Nanobody Substitutions Against a Psychroserpens Carboxypeptidase-like Regulatory Domain-Containing Protein

Target, carboxypeptidase-like regulatory domain-containing protein from Psychroserpens sp.: MNLDAQNTASKSANNVQESLLKGIVADENGPLLGVNILLKGTTTGTFTDEKGAFTFPKALKQGDVLVFSFVGYDTKEIKLVGNLTMLKVEMTSDLNEILGTVDTNTPYKSKRSKRRN

Starting nanobody, numbered sequentially along the chain: EVQLVESGGGLVQAGGSLRLSCAASGFTSSILNTYWYRQAPGKEREWVAAINRFGITHYADSVKGRFTISRDNSKNTVYLQMNSLKPEDTAVYYCNVIALDRSGRFRSYWGQGTQVTVSS

In silico complex, binder last:
Amino acid sequence: MNLDAQNTASKSANNVQESLLKGIVADENGPLLGVNILLKGTTTGTFTDEKGAFTFPKALKQGDVLVFSFVGYDTKEIKLVGNLTMLKVEMTSDLNEILGTVDTNTPYKSKRSKRRN
Amino acid sequence: EVQLVESGGGLVQAGGSLRLSCAASGFTSSILNTYWYRQAPGKEREWVAAINRFGITHYADSVKGRFTISRDNSKNTVYLQMNSLKPEDTAVYYCNVIALDRSGRFRSYWGQGTQVTVSS
């Protein structure tokens, strides 16, 4: 029936994982709803849910760059290395002296850091 | 000038349906995210549904399977189809849009809200 094809060539790009990358995006106050995640150089992306969680809609490989964008926060680029199963991302506000409201989450309880690096 | 206008609210019997619209105008660049929030009397505003520029959607647990968010890019309008309405869905519904402003920074824009009342 289905033959074990001689597609045993080890250089084949079978390092693409079957499972899609999952992740959590948060700041010091907790998970962030609505963080956009783009595969750099493409139009493929997703965004986080109310728990800060995402599943990227396309298989990713080592070396791919994900761009994280959120209102009131510095854009963050992460180059994927190692295993591509789970990613935790901490976003940093780009507002230093000007107060901006970025509360797009339902109520969350998180400890506020006493010090900003 | 940027404007968001919600419409489609009203009084409906439990089990009924309504479709809310959020019409956006005056935006010079792509809208990144659109949200629906609601606020019932005496309660905090709560998130209901979201759609992003890629068409990915998320829903609060309390509305999954009953509400559907969608977008018509030709009309720059986002809809909330609300089916199987319950009295606890009674609230003012607000549209919230994240988009780039003229200086290239993301900003949050809010509509004025539309009242939804579900009678038992």

All structures and binding changes described here were computed predictions, not measurements.

1. With the binder carrying Asn33→Leu, predicted affinity fell steeply, and the starting design remained the reference. In CDR1, Asn33 had hydrogen-bonded to target Asn36 and the backbone of Gly34 while resting against Phe47. The mutant could not be placed reliably, perhaps because a hydrocarbon side chain cannot make those bonds.

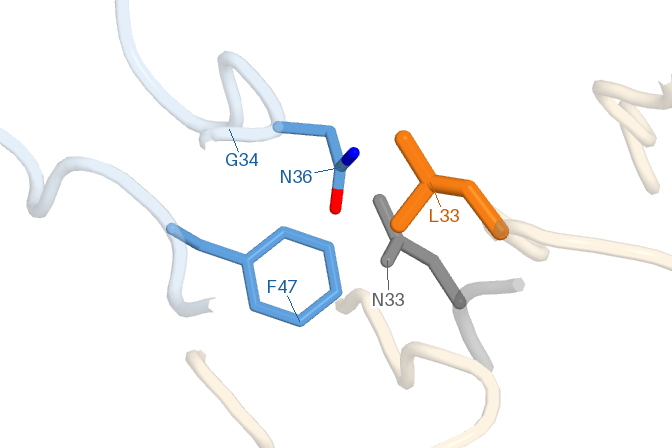
Asn33→Leu beside target Gly34, Asn36 and Phe47, with the old side chain gray, the new one orange and target residues blue. Throughout, dashed lines are the polar contacts of just the one model drawn; the text goes by what most predictions agree on, which may be fewer bonds.

2. Against the reference, Ile51→Pro likely lost heavily on binding. This CDR2 isoleucine had only grazed target Phe47, yet the mutant gave no dependable complex. Proline lacks a backbone amide hydrogen and may have distorted the strand bearing the binder's neighboring Ala50 and Asn52.

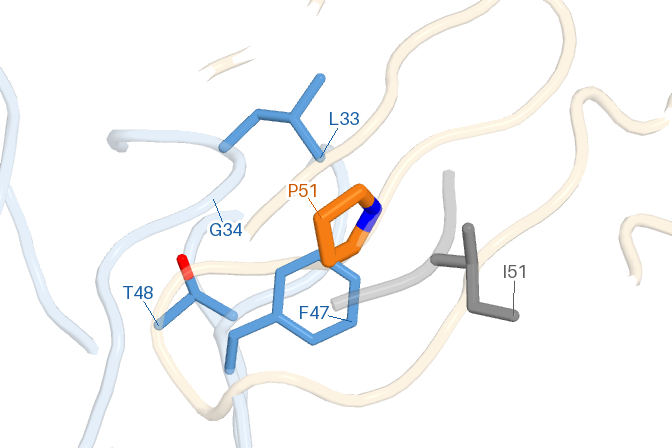
Ile51→Pro, overlaid on the reference pose, near target Leu33, Gly34, Phe47 and Thr48.

3. As modelled, Tyr35→Pro was a large loss for binding. Tyr35, in CDR1, had lain against target Leu33, an aromatic face covering an aliphatic side chain. No credible pose emerged with proline, which removed that face and may also have strained the backbone.

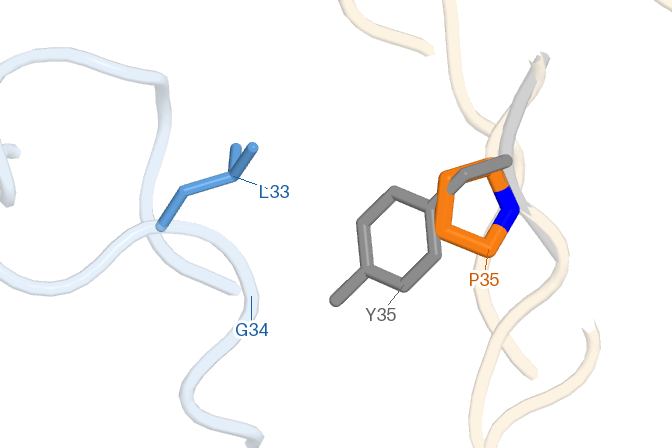
Tyr35→Pro, overlaid on the reference pose, near target Leu33 and Gly34.

4. For His58→Ile, predicted affinity was severely compromised. The CDR2 histidine had hydrogen-bonded to the backbone of target Phe47 and pressed against that residue and Asp49. The mutant's placement was uncertain, suggesting that nonpolar bulk could not replace a flat ring able to pair with an exposed strand backbone.

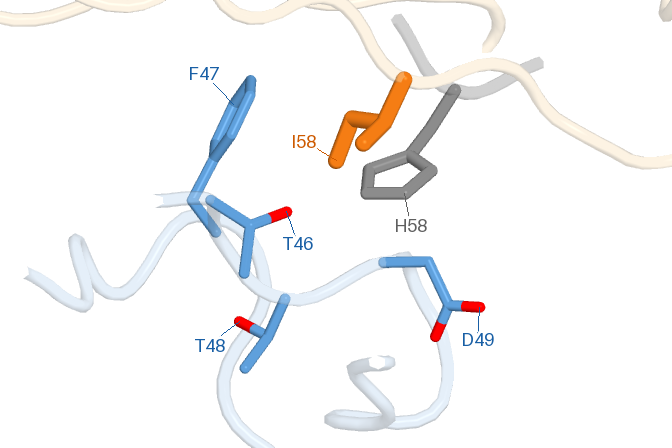
His58→Ile beside target Thr46, Phe47, Thr48 and Asp49.

5. The Ile98→Met mutant's predicted binding fell far short of the reference. In CDR3, Ile98 had rested on target Val71; methionine met Phe70 instead, and the binder shifted. Both side chains are hydrophobic, so the compact, branched shape of isoleucine was probably what suited this loop of the target.

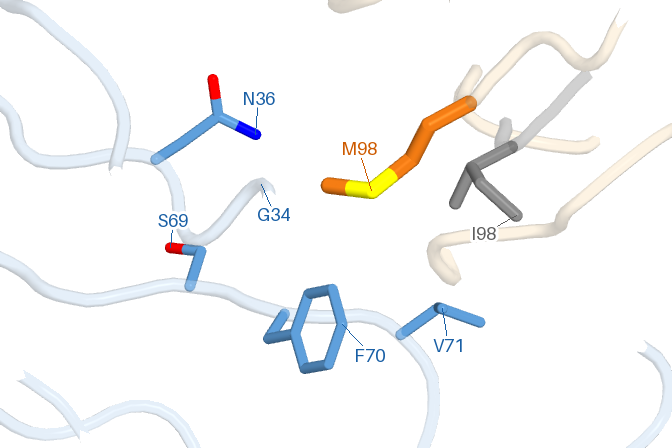
Ile98→Met near target Gly34, Asn36, Ser69, Phe70 and Val71.

6. When the binder carried Ala50→Val, its computed affinity dropped sharply. The methyl group of Ala50, in CDR2, had sat against target Phe47. Valine is only modestly larger, but it left the binder without a reliable pose, which suggested little spare room beside the ring.

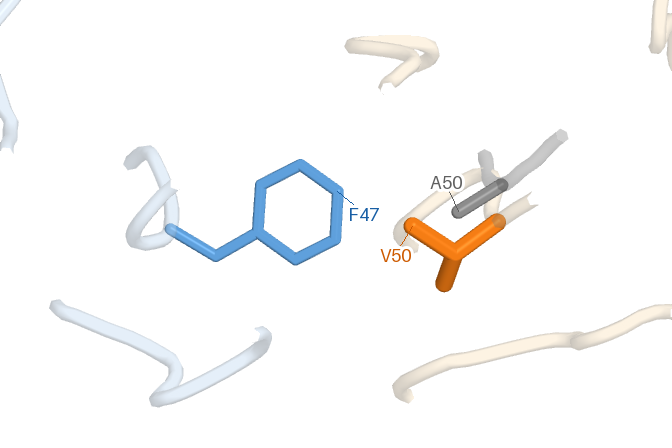
Ala50→Val beside target Phe47.

7. Compared with the reference, Tyr35→Asn was expected to lose badly on binding. No trustworthy complex formed. Asparagine constrains the backbone far less than proline does, so this result pointed toward the side chain itself: a short polar amide was probably poor cover for target Leu33.

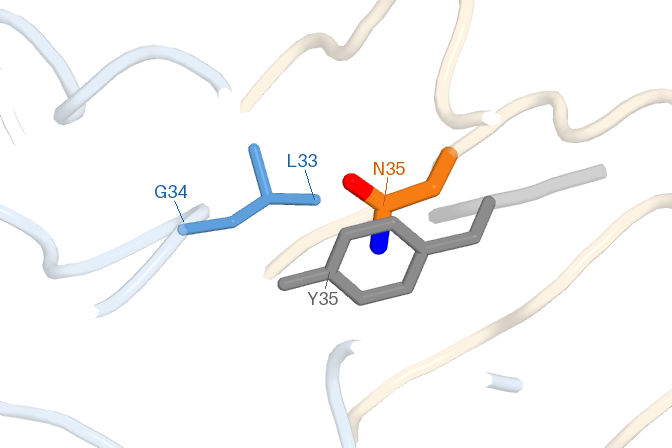
Tyr35→Asn, overlaid on the reference pose, near target Leu33 and Gly34.

8. Taken together, Asn33→Ile + Phe106→Gln were a major loss for predicted binding, and the pose moved. Ile33 touched target Gly34 and Phe47 but lacked the asparagine's hydrogen bonds. In CDR3, Phe106 had lain against target Ser69 and Val71; glutamine hydrogen-bonded to Ser69 and the Val71 backbone and contacted Phe70 and Val71. The effects could not be separated, although the first mutant made the loss of Asn33 a plausible cause.

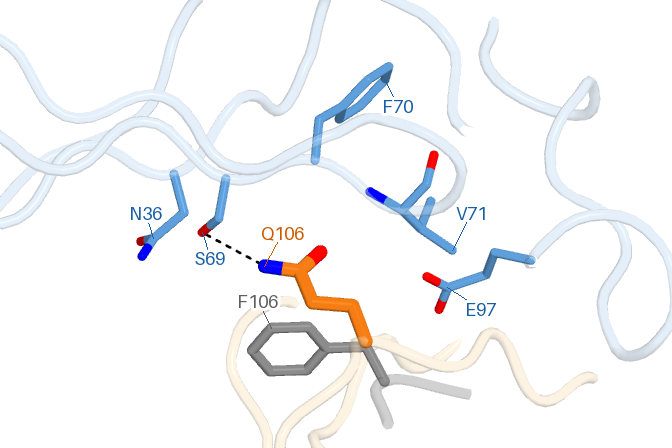
Phe106→Gln near target Asn36, Ser69, Phe70, Val71 and Glu97.

9. For Tyr35→Gly + Phe54→Tyr, modelled affinity was greatly impaired, and no convincing pose remained. Glycine removed the ring that had covered target Leu33. Tyrosine added a hydroxyl to the CDR2 ring that had rested on target Leu38, Thr43 and Gly45. Given the earlier Tyr35 mutants, glycine alone might have accounted for the loss, so Tyr54 could not be judged.

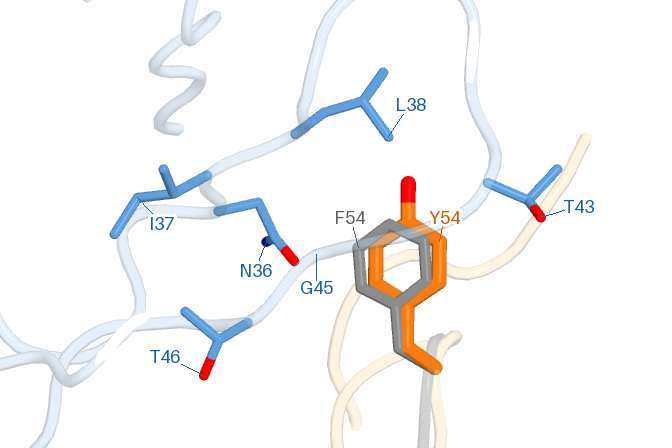
Phe54→Tyr, overlaid on the reference pose, near target Asn36, Ile37, Leu38, Thr43, Gly45 and Thr46.

10. The Tyr35→Asp mutant greatly underperformed the reference in predicted binding and could not be positioned with confidence. Like asparagine, aspartate presumably offered target Leu33 too little nonpolar surface. Burying a carboxylate beside a leucine would also carry a cost in lost hydration.

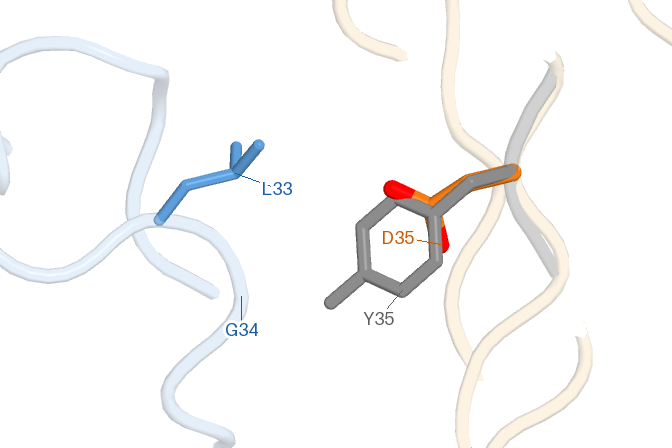
Tyr35→Asp, overlaid on the reference pose, near target Leu33 and Gly34.

11. With Ala50→Leu in the binder, affinity was predicted to plunge. The close contact between alanine and target Phe47 gave way to an unresolved pose. Leucine branches farther from the backbone than valine but fared similarly, implicating size more than branching.

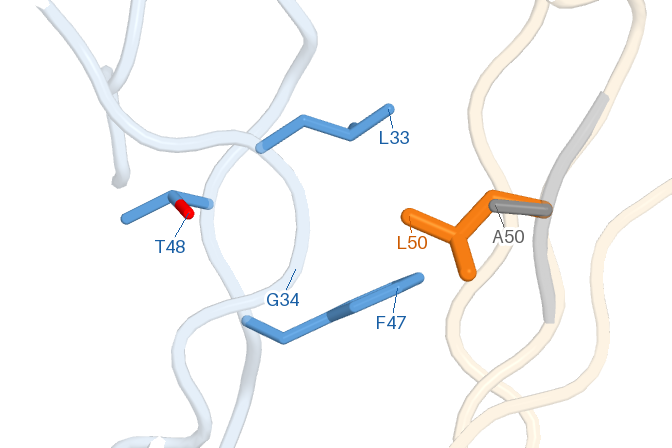
Ala50→Leu, overlaid on the reference pose, near target Leu33, Gly34, Phe47 and Thr48.

12. Against the reference, Arg53→Leu + Arg107→Glu likely won on binding, and this mutant became the new reference. Both positions were peripheral. In CDR2, Arg53 had brushed target Leu38, whereas leucine brushed Asn36; in CDR3, residue 107 skimmed target Val71 before and after. Such faint contacts did not explain the gain. The binder's lower positive charge may have mattered, but neither substitution was tested alone.

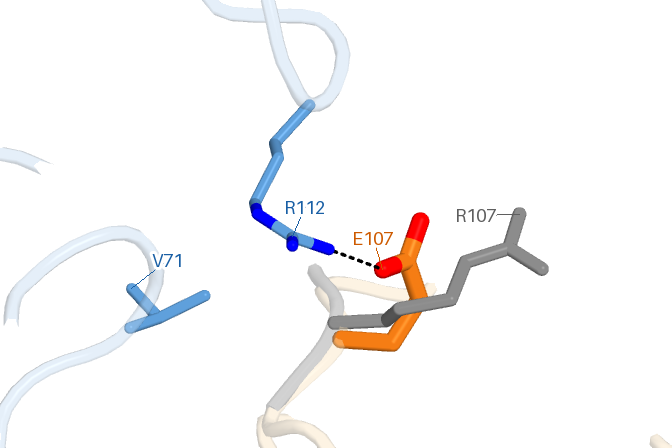
Arg107→Glu near target Val71 and Arg112.

13. By prediction, Phe54→Ser was a severe loss for binding. In the new reference, Phe54 had spread across target Leu38 and the stretch from Thr43 to Thr46. The serine mutant had no dependable pose, probably because so small and polar a side chain could not cover that surface.

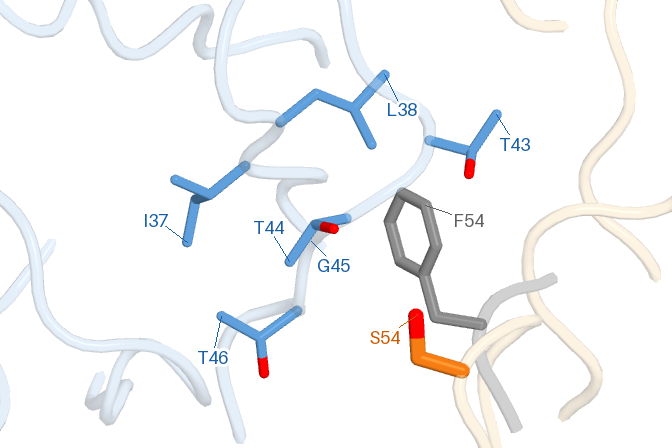
Phe54→Ser beside target Ile37, Leu38, Thr43, Thr44, Gly45 and Thr46.

14. For Ile56→Thr, computed affinity was badly compromised. This CDR2 position contacted target Thr46 and Phe47 with either side chain, but the binder shifted with threonine. Since its partners were unchanged, a likely cause was the hydroxyl introduced into a largely nonpolar contact.

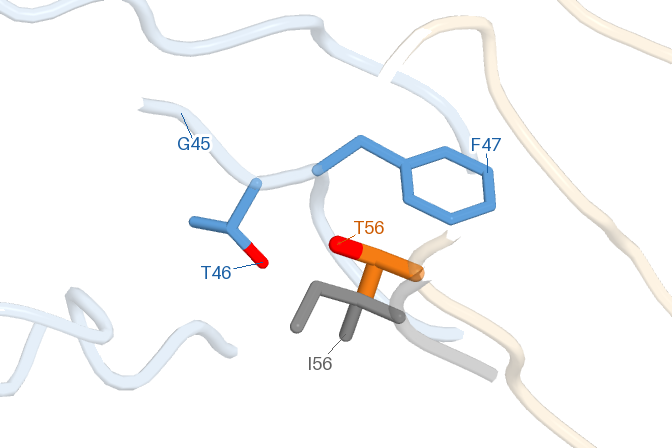
Ile56→Thr beside target Gly45, Thr46 and Phe47.

15. The Tyr35→Arg mutant's modelled binding lagged far behind the reference, with no credible placement on the target. Arginine had the length that the earlier replacements lacked, but it is flexible and charged. Together, these mutants suggested that target Leu33 was best met by a broad, uncharged ring.

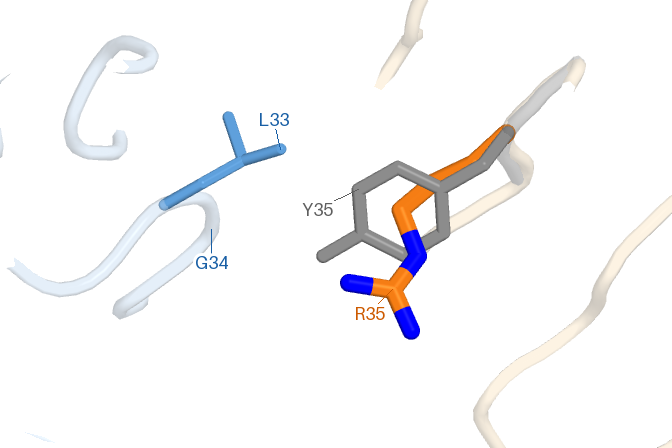
Tyr35→Arg, overlaid on the reference pose, near target Leu33 and Gly34.

16. When the binder carried Ile56→Val, its predicted affinity rose, and the substitution was carried forward. Valine kept the contacts with target Thr46 and Phe47. It is nearly the same shape as threonine, with a methyl in place of the hydroxyl, which supported polarity as the reason for threonine's loss. The contacts did not show why valine surpassed isoleucine, though it may have fitted with less crowding.

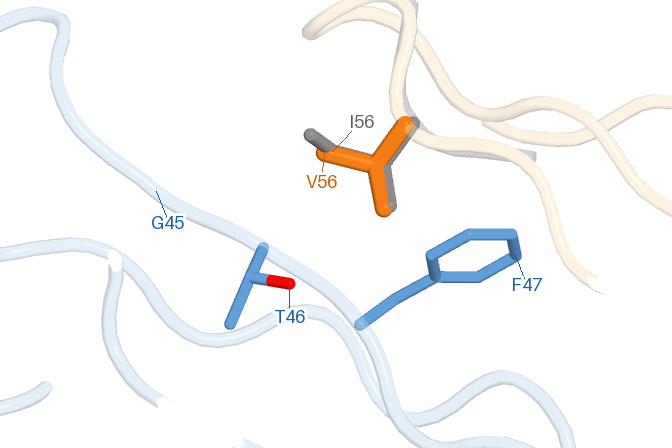
Ile56→Val beside target Gly45, Thr46 and Phe47.

17. Relative to the reference, Ala50→Asp likely lost by a wide margin on binding. The mutant yielded no reliable complex. Aspartate brought both bulk and charge to the spot where a methyl group had met target Phe47. Every replacement tried here was larger than alanine, consistent with a tight space.

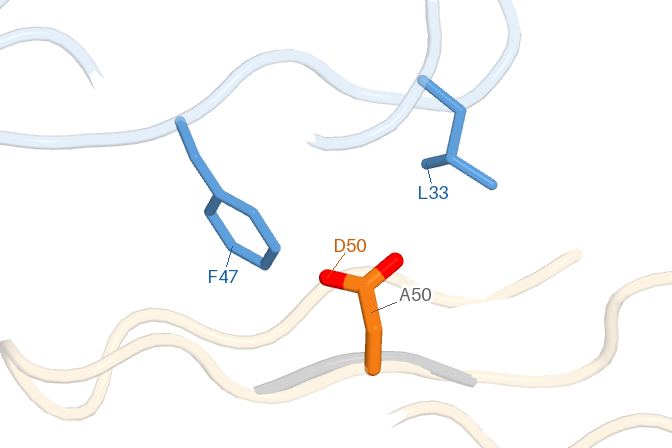
Ala50→Asp, overlaid on the reference pose, near target Leu33 and Phe47.

18. As computed, Asn52→Leu was a heavy loss for binding. In CDR2, Asn52 had hydrogen-bonded to target Asn36 while lying against Phe47. Leucine is of similar size but left the pose undetermined. As at binder position 33, the amide's pairing with target Asn36 appeared to matter more than added hydrophobicity.

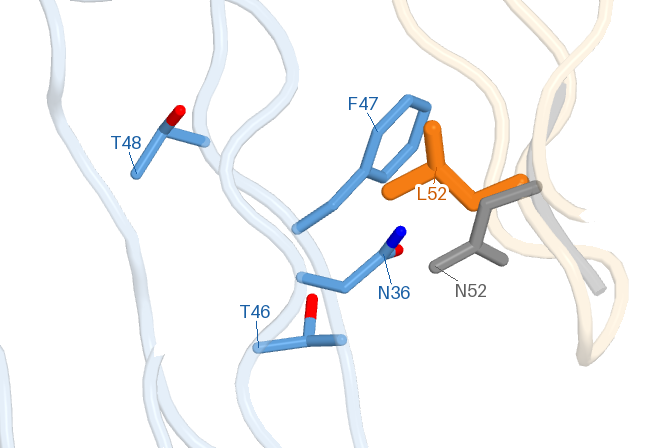
Asn52→Leu, overlaid on the reference pose, near target Asn36, Thr46, Phe47 and Thr48.

19. For Phe106→Leu, predicted affinity was improved, and the substitution was retained. In the reference, Phe106 had contacted target Ser69, Phe70 and Val71. Leucine gave up Ser69 but kept the hydrophobic pair. An aromatic ring was evidently dispensable here, and a smaller aliphatic side chain may have settled more easily against this loop.

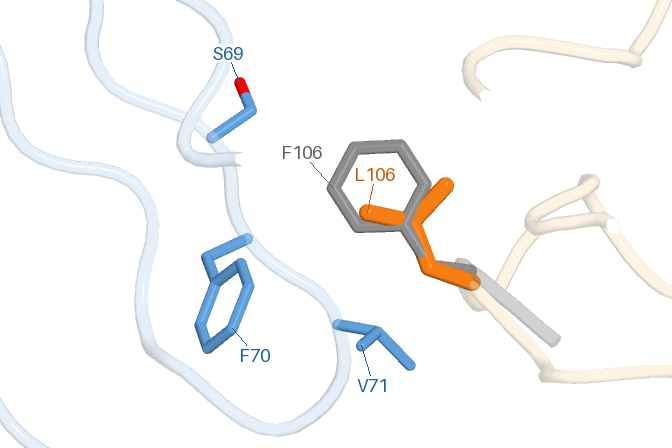
Phe106→Leu beside target Ser69, Phe70 and Val71.

The best design overall carried Arg53→Leu + Ile56→Val + Phe106→Leu + Arg107→Glu. It was predicted to bind far better than the starting nanobody, and its interface was modelled with confidence.

Final nanobody: EVQLVESGGGLVQAGGSLRLSCAASGFTSSILNTYWYRQAPGKEREWVAAINLFGVTHYADSVKGRFTISRDNSKNTVYLQMNSLKPEDTAVYYCNVIALDRSGRLESYWGQGTQVTVSS

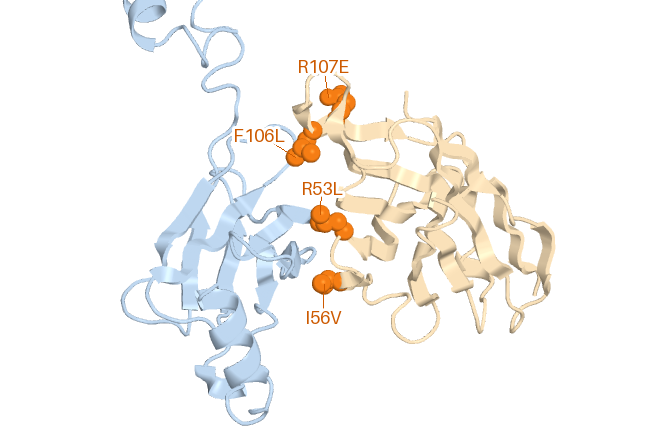
The whole final complex, with the target pale blue, the binder pale orange and the side chains that differ from the start shown as orange spheres.

The predictions favored a binder built around target Phe47 and the neighboring strand residues. Binder Asn33, Ala50, Asn52, Val56 and His58 all met that phenylalanine. Position 50 favored the small alanine, and position 56 a compact nonpolar side chain. The others supplied hydrogen bonds in the final model: Asn33 to target Asn36 and the Gly34 backbone, Asn52 to target Asn36 and the Thr46 backbone, and His58 to the target Phe47 backbone.

Around this center, the predictions favored aromatic rings at binder Tyr35, against target Leu33, and at binder Phe54, over target Leu38 and Thr43 to Thr46. The target's Phe70–Val71 loop was best served by branched aliphatic side chains, binder Ile98 and Leu106. Binder Leu53 and Glu107 were supported only as a pair. Framework Trp47 lay against target Leu33 and Glu50, and binder Arg105 formed a salt bridge with target Asp94, but neither was varied.

The predictions disfavored hydrocarbon replacements for binder Asn33, Asn52 or His58, added bulk at position 50, loss of the ring at 35 or 54, proline at 51, a hydroxyl at 56 and methionine at 98. They favored keeping the hydrogen-bonding center intact, slightly trimming the hydrophobic side chains at 56 and 106, and making the paired change at the rim.